# Shaping a minibinder against a PTS IIB component

Our target is the PTS system ascorbate-specific IIB component from Bacillota.

Target sequence: MMKKGLVVCRTGMGSSMMLCIKLNSVIEKNHFPLELEHDVLSGVGMHRPDVVIIMNDLAEEFEGKDVYVIGIKDIMDTKYMEQELRKFFEKCGEKLIK

Starting binder: SSMRRRLRHALDLLEEFLDKYPDAKDDPAARESLKEWVDFIYSVLIEIFEDDGEFDEDIKDELSEIRDIENIYEALEKFADFIDDMIEELEQ

Every verdict on binding comes from a prediction, and the structures too are computed rather than measured.

## Around target M13 and M17

We begin with four binder substitutions: A10L, Y21F, W37F and V44A. Binder W37 hydrogen-bonds to the backbone of target M13 and lies against target G14, M17, M18 and I21. Our Y21 rests on target M13, and our V44 on target I21, which our A10 only grazes. Predicted affinity decreases sharply, and no reliable bound arrangement emerges. Losing tryptophan's broad ring may matter, but we cannot separate the four changes. The starting design remains the template, the best design so far, on which each round builds.

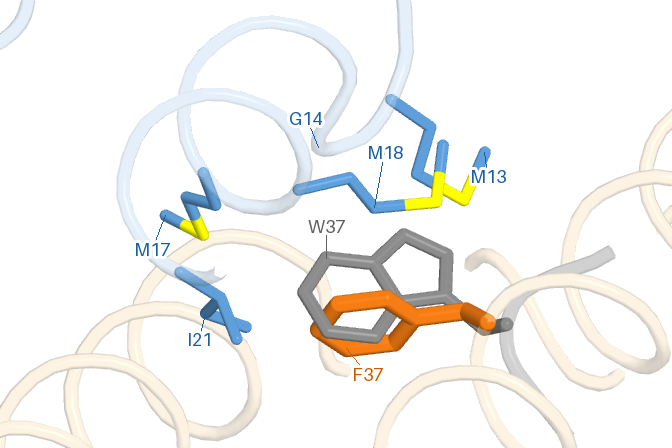
W37F beside target M13, G14, M17, M18 and I21, with the old side chain gray, the new one orange and target residues blue. Only one of the repeated predictions is pictured each time, with dashes for its possible hydrogen bonds; a bond that most other predictions lack is treated as absent in the text.

Round two tries E16T, A30W, E36L and E47T. Our E16 touches target M17 and hydrogen-bonds to target H38, our A30 and E36 meet target M13 and M18 respectively, and our E47 forms a salt bridge with target K22. This design comes out far behind in the prediction. Its placement is uncertain, perhaps because short threonines cannot replace the glutamates' polar links.

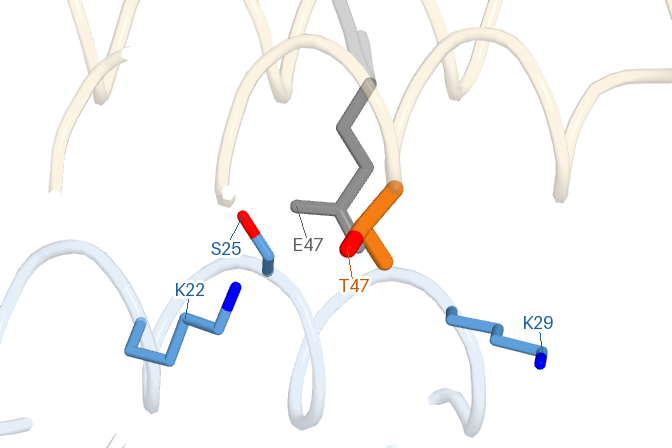
E47T with target K22, S25 and K29.

Next come A10G and K20F in the binder's first helix, where A10 brushes target I21 and K20 lies along target M17. The pair is predicted to be strongly deleterious. We have no trustworthy complex to inspect, though glycine could plausibly weaken the helix.

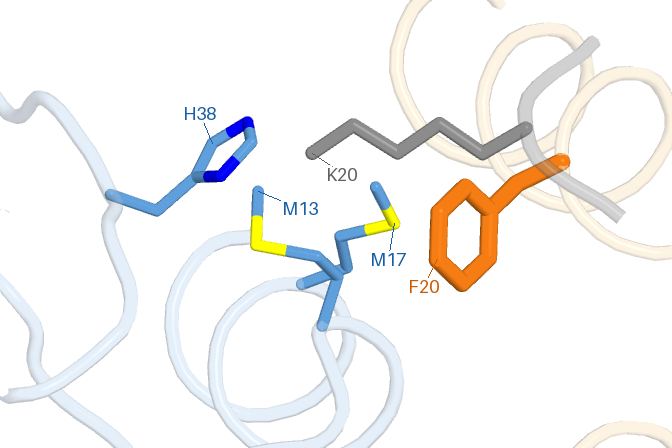
K20F with target M13, M17 and H38.

Round four makes E16D and Y21R, changing our glutamate at target M17 and H38 and our loop tyrosine at target M13. Predicted affinity falls steeply, without a convincing pose. Aspartate may be too short to reach the histidine, and arginine may suit methionine less than a ring does.

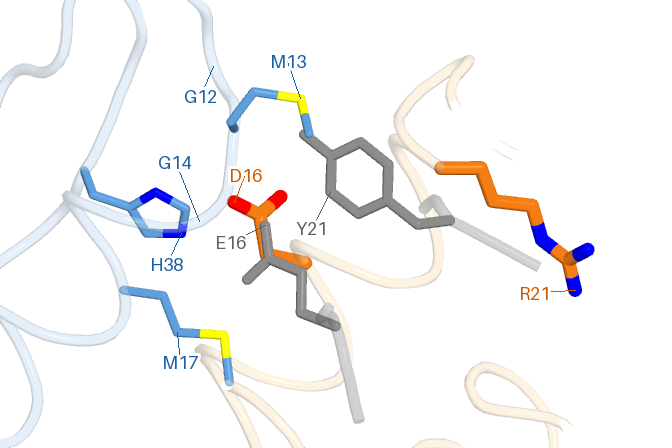
E16D and Y21R near target M13, M17 and H38.

In the binder's second helix, we now try S33T and I41H. The serine touches target M13, while the isoleucine just reaches target I21. The design comes out behind in the prediction. Both new residues keep similar contacts, but our W37 loses its packing against target I21, so the cost may be indirect.

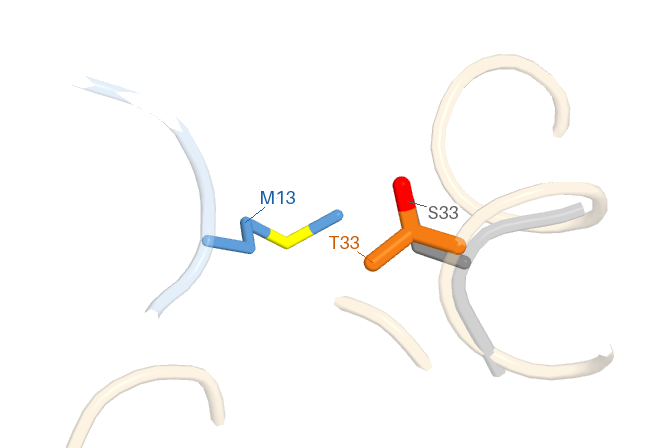
S33T beside target M13.

## Along the target helix around I21

Round six brings H9F and V44T. Our H9 lies against target C20, I21 and N24, and our V44 against target I21. Predicted affinity increases, and both substitutions enter the template. Binder F9 keeps the histidine's partners and adds target L36, while binder T44 only skims target I21 and K22. The larger, more hydrophobic ring is a plausible explanation, although neither change is tested alone.

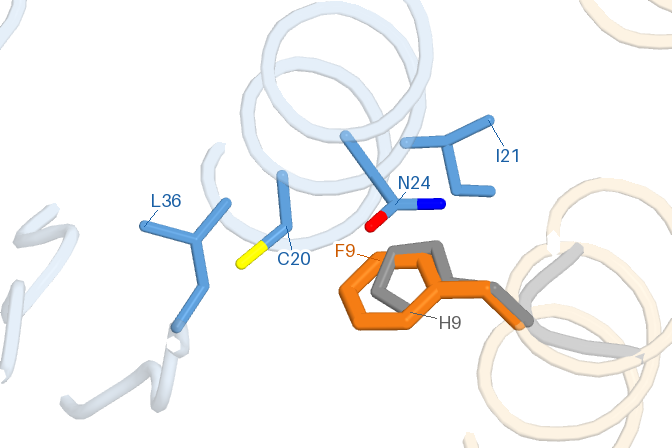
H9F with target C20, I21, N24 and L36.

Now consider L13F and F17A. In this template, our L13 covers target M17, C20 and I21, and our F17 covers target M13, G14 and M17. The prediction puts this pair far behind. Binder F13 adds target H38, but binder A17 hardly reaches the target. Our E16 also loses its hydrogen bond, and our A30 and S33 come off target M13. Perhaps the ring at position 17 supports this whole end of the interface.

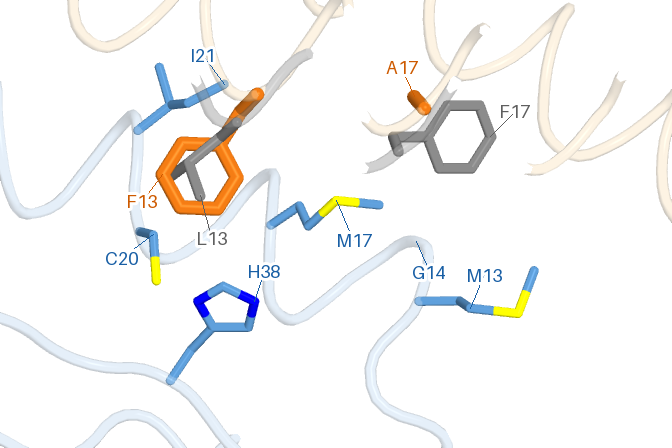
L13F and F17A with target M13, G14, M17, C20, I21 and H38.

Round eight combines R6M, L13Y, E16Y and S33E. Our R6 hydrogen-bonds to target S25 and leans on target E28 and K29. Our L13 sits over target M17, C20 and I21, our E16 reaches target M17 and H38, and our S33 meets target M13. We see a large decrease in predicted affinity. Binder M6 and Y13 keep their neighbours, but the hydrogen bonds to target S25 and H38 vanish, binder E33 makes only glancing contact, and our F9 and F17 lose some packing. Any of these losses could contribute.

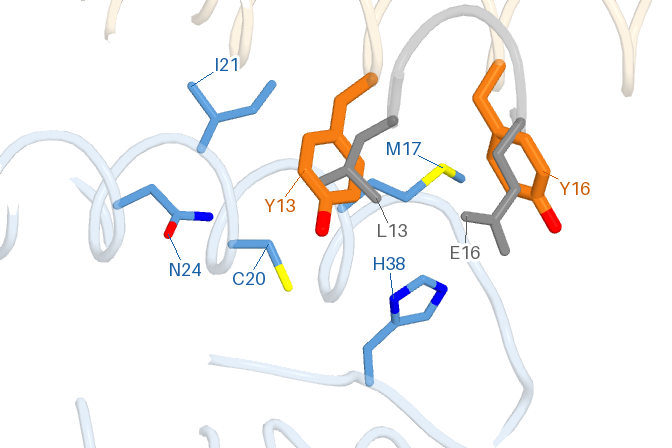
L13Y and E16Y with target M17, C20, I21, N24 and H38.

Round nine repeats R6M and L13Y at those same sites, now with A30M and S43E. Our A30 touches target M13, and our S43 grazes target M76. This combination is predicted to be beneficial, and all four carry forward. Binder Y13 hydrogen-bonds to target N24, binder M30 rests on target M13, and our F40 gains target M76, although some contacts elsewhere go. The contrast suggests that the previous round's trouble involves E16Y or S33E.

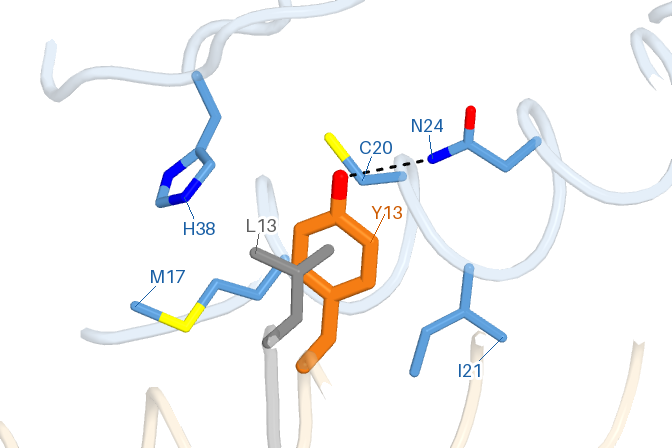
L13Y with target M17, C20, I21, N24 and H38.

We move on to M6S and F40L. Our M6 touches target S25 and E28, while our F40 spans target M18, I21 and K22 in the helix and I75 and M76 in a target loop. Predicted affinity decreases greatly, and the binder finds no dependable placement. Both side chains shrink, so they may cover too little surface.

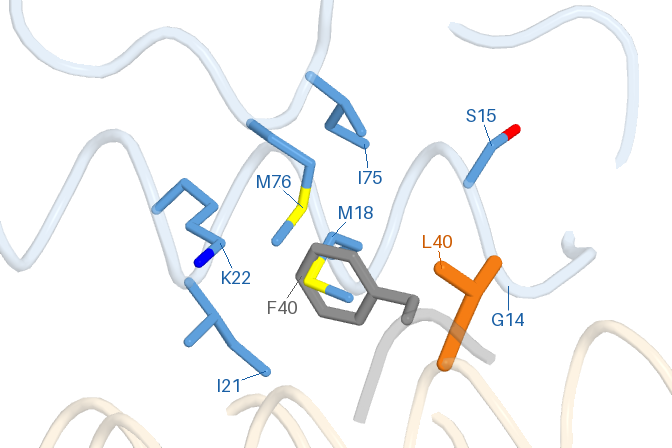
F40L with target M18, I21, K22, I75 and M76.

## The flanks, from target M13 to K29

Round eleven pairs F17Y with D61N. Our F17 lies on target M13 and G14, whereas our D61, in the third helix, has no consistent target partner. The result lands far behind the template in the prediction. Neither new residue holds a contact, and the binder shifts: its R5 loses a salt bridge to target E28, and its S2 hydrogen-bonds there instead. The added hydroxyl may fit poorly where phenylalanine sits.

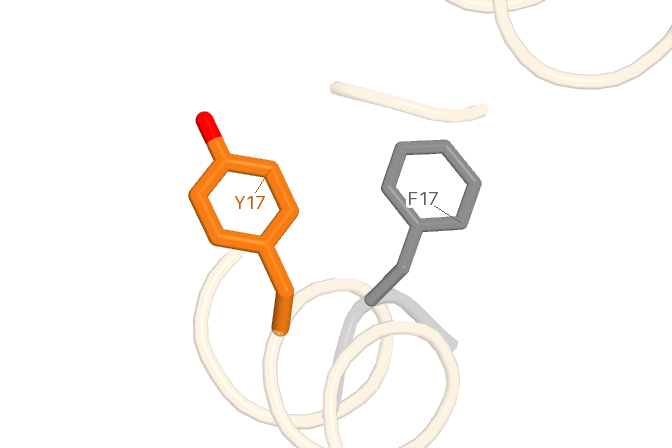
F17Y, with the old binder laid onto the new pose and no target residue near enough to draw.

Round twelve makes M6I, K20T, Y21F and I48F. Our M6 meets target S25 and E28, our K20 brushes target M17, our Y21 touches target M13, and our I48 has no regular contact. The design comes out ahead in the prediction and becomes the template. Binder F48 now reaches target I21 and S25, and binder I6 adds target K29, while our T20 and F21 keep the old contacts. The added packing may outweigh the loss of the hydrogen bond from our Y13 to target N24.

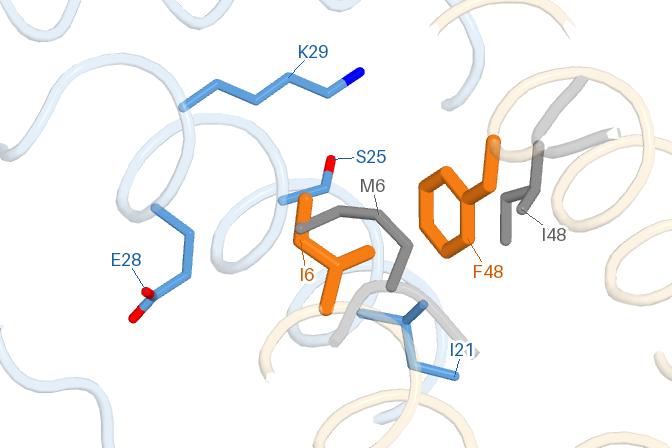
M6I and I48F with target I21, S25, E28 and K29.

What about E16Q, F17G, F40Y and E43R? These alter, respectively, our link to target M17 and H38, our ring on target G14 and M17, our bridge from the target helix to I75 and M76, and a light touch on target M76. Together they are predicted to be highly deleterious. No credible complex emerges. Removing binder F17 is one suspect, since the alanine and tyrosine designs also fare badly.

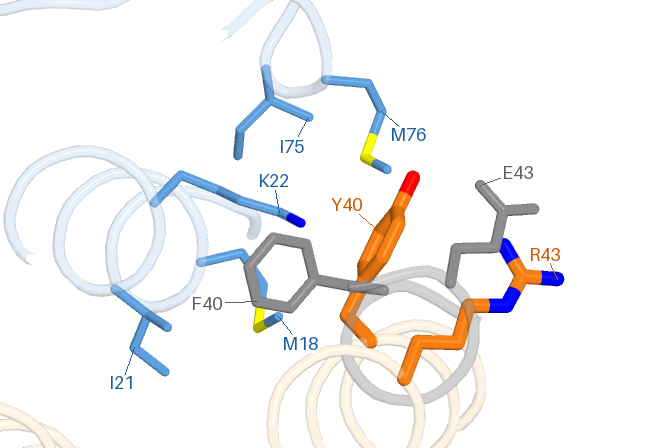
F40Y and E43R with target M18, I21, K22, I75 and M76.

Round fourteen tries S2P, T20K, F21T and E89K. Our S2 and T20 lightly touch target E28 and M17 respectively, our F21 rests on target M13, and our E89 has no lasting target contact. Predicted affinity drops a long way, and the pose is unresolved. Lysine at position 20 is present in earlier templates, so losing the ring at 21 seems a likelier cause, though it is not isolated.

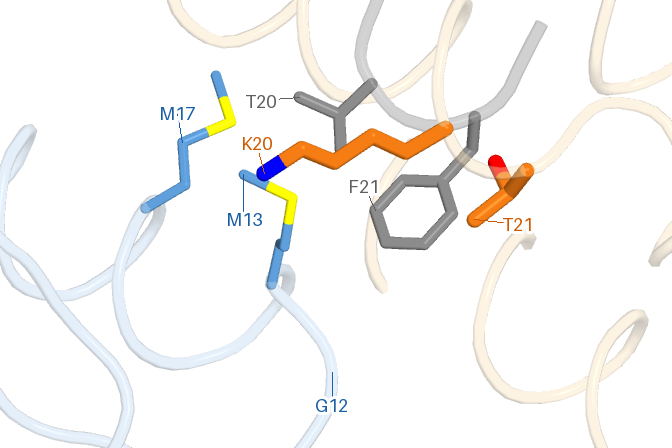
F21T and T20K with target G12, M13 and M17.

Next we take I6R and S33N. Our I6 lies against target S25, E28 and K29, and our S33 now only skims target M13. The pair falls behind in the prediction. Binder R6 keeps the same neighbours but brings positive charge close to target K29, suggesting repulsion. Our F9 also loses target E28, and our F48 loses target I21.

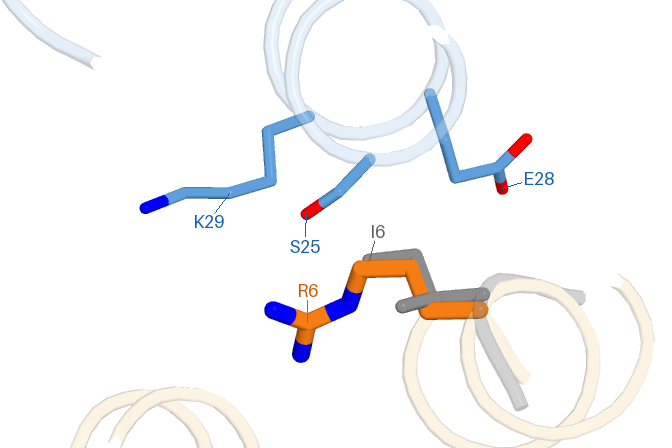
I6R with target S25, E28 and K29.

## The aromatic centre and its rim

Round sixteen combines A10M, Y13L, W37Y and F48H. All four original residues meet target I21, the alanine only faintly. Our Y13 also covers target M17 and C20, our W37 target M17 and M18, and our F48 target S25. Predicted affinity decreases substantially. Binder Y37 and H48 gain hydrogen bonds, to the target's G14 backbone and S25 respectively, yet positions 13, 37 and 48 all leave target I21. Our M10 and F9 move onto it, but apparently neither this nor the new bonds can compensate.

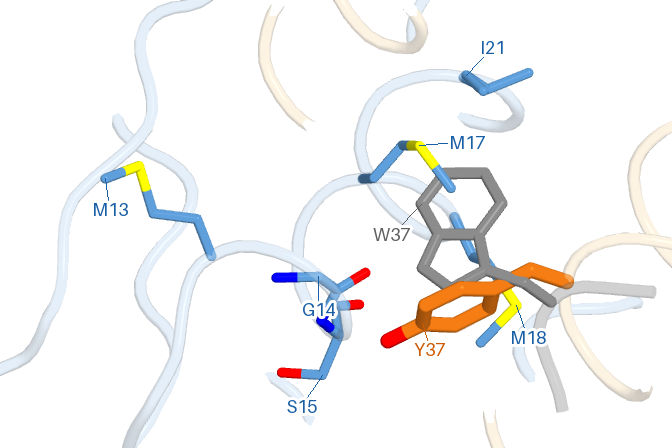
W37Y with target G14, M17, M18 and I21.

Round seventeen makes F9V and Y13F. Here our F9 touches target N24 and E28, and our Y13 target M17, C20 and I21. The prediction places the design far behind, with no well-defined pose. Valine has less reach and is less comfortable in a helix, though the missing tyrosine hydroxyl could matter too.

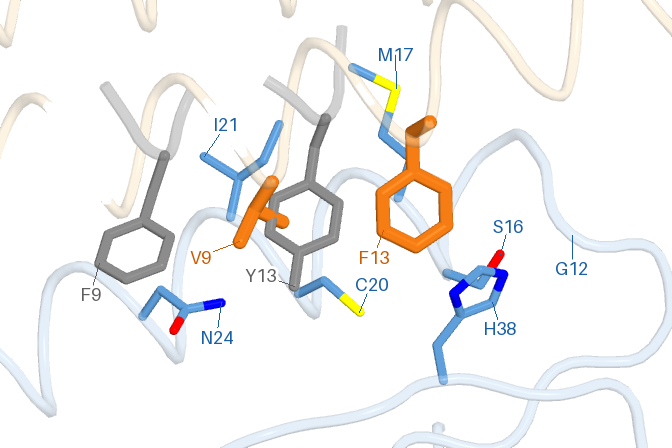
Y13F and F9V with target M17, C20, I21 and N24.

Round eighteen pairs S33N with D68A. Our S33 grazes target M13, and our D68 has no stable target partner. The pair is predicted to be roughly neutral, so the template stays. Binder N33 hydrogen-bonds to the backbone of target M13 without evident gain. This also points toward I6R as the liability in round fifteen.

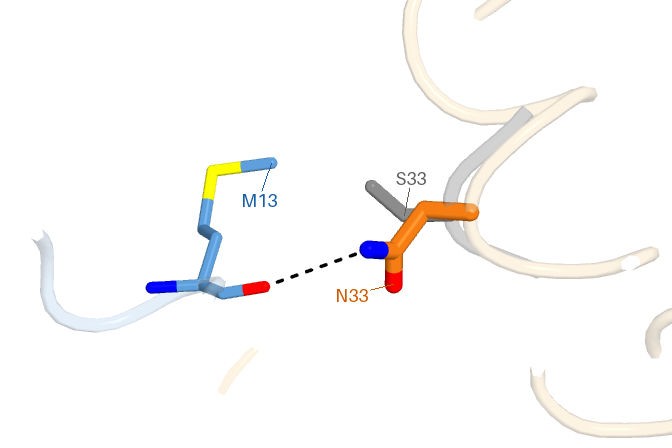
S33N beside target M13.

## The interface as a whole

The best design is the round-twelve template, far ahead of the start in the prediction. It carries R6I, H9F, L13Y, K20T, Y21F, A30M, S43E, V44T and I48F.

Final binder: SSMRRILRFALDYLEEFLDTFPDAKDDPAMRESLKEWVDFIYETLIEFFEDDGEFDEDIKDELSEIRDIENIYEALEKFADFIDDMIEELEQ

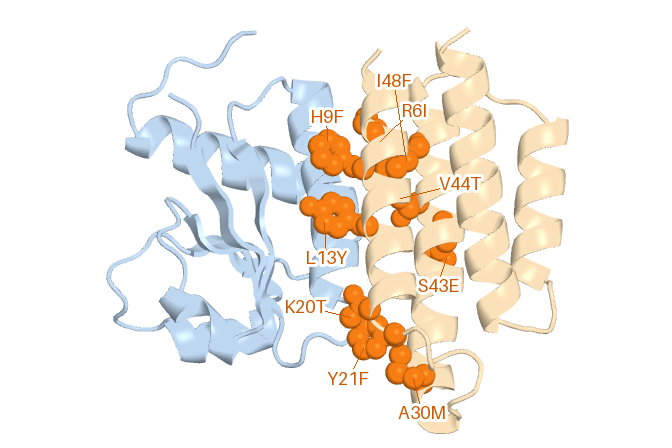
The whole final complex, with the target pale blue, the binder pale orange and side chains that differ from the start as orange spheres.

So what does this target want? Because substitutions come in groups, single-position lessons are inferences. The predictions favor broad aromatic coverage of the target helix around M17, M18 and I21, supplied by binder Y13, W37, F40 and F48, with our F9 beside target N24. Near the target's M13 loop, they favor nonpolar side chains: binder F17, F21 and M30. Near target K29, they prefer isoleucine or methionine to arginine at binder position 6.

Around that centre, the favored design keeps long, charged side chains: binder E16 reaches target H38, and binder R5, E47 and D51 pair with target E28, K22 and K29 respectively. The predictions argue against shrinking the interface rings, replacing binder F17 or E16, and giving up hydrophobic packing merely to gain a hydrogen bond.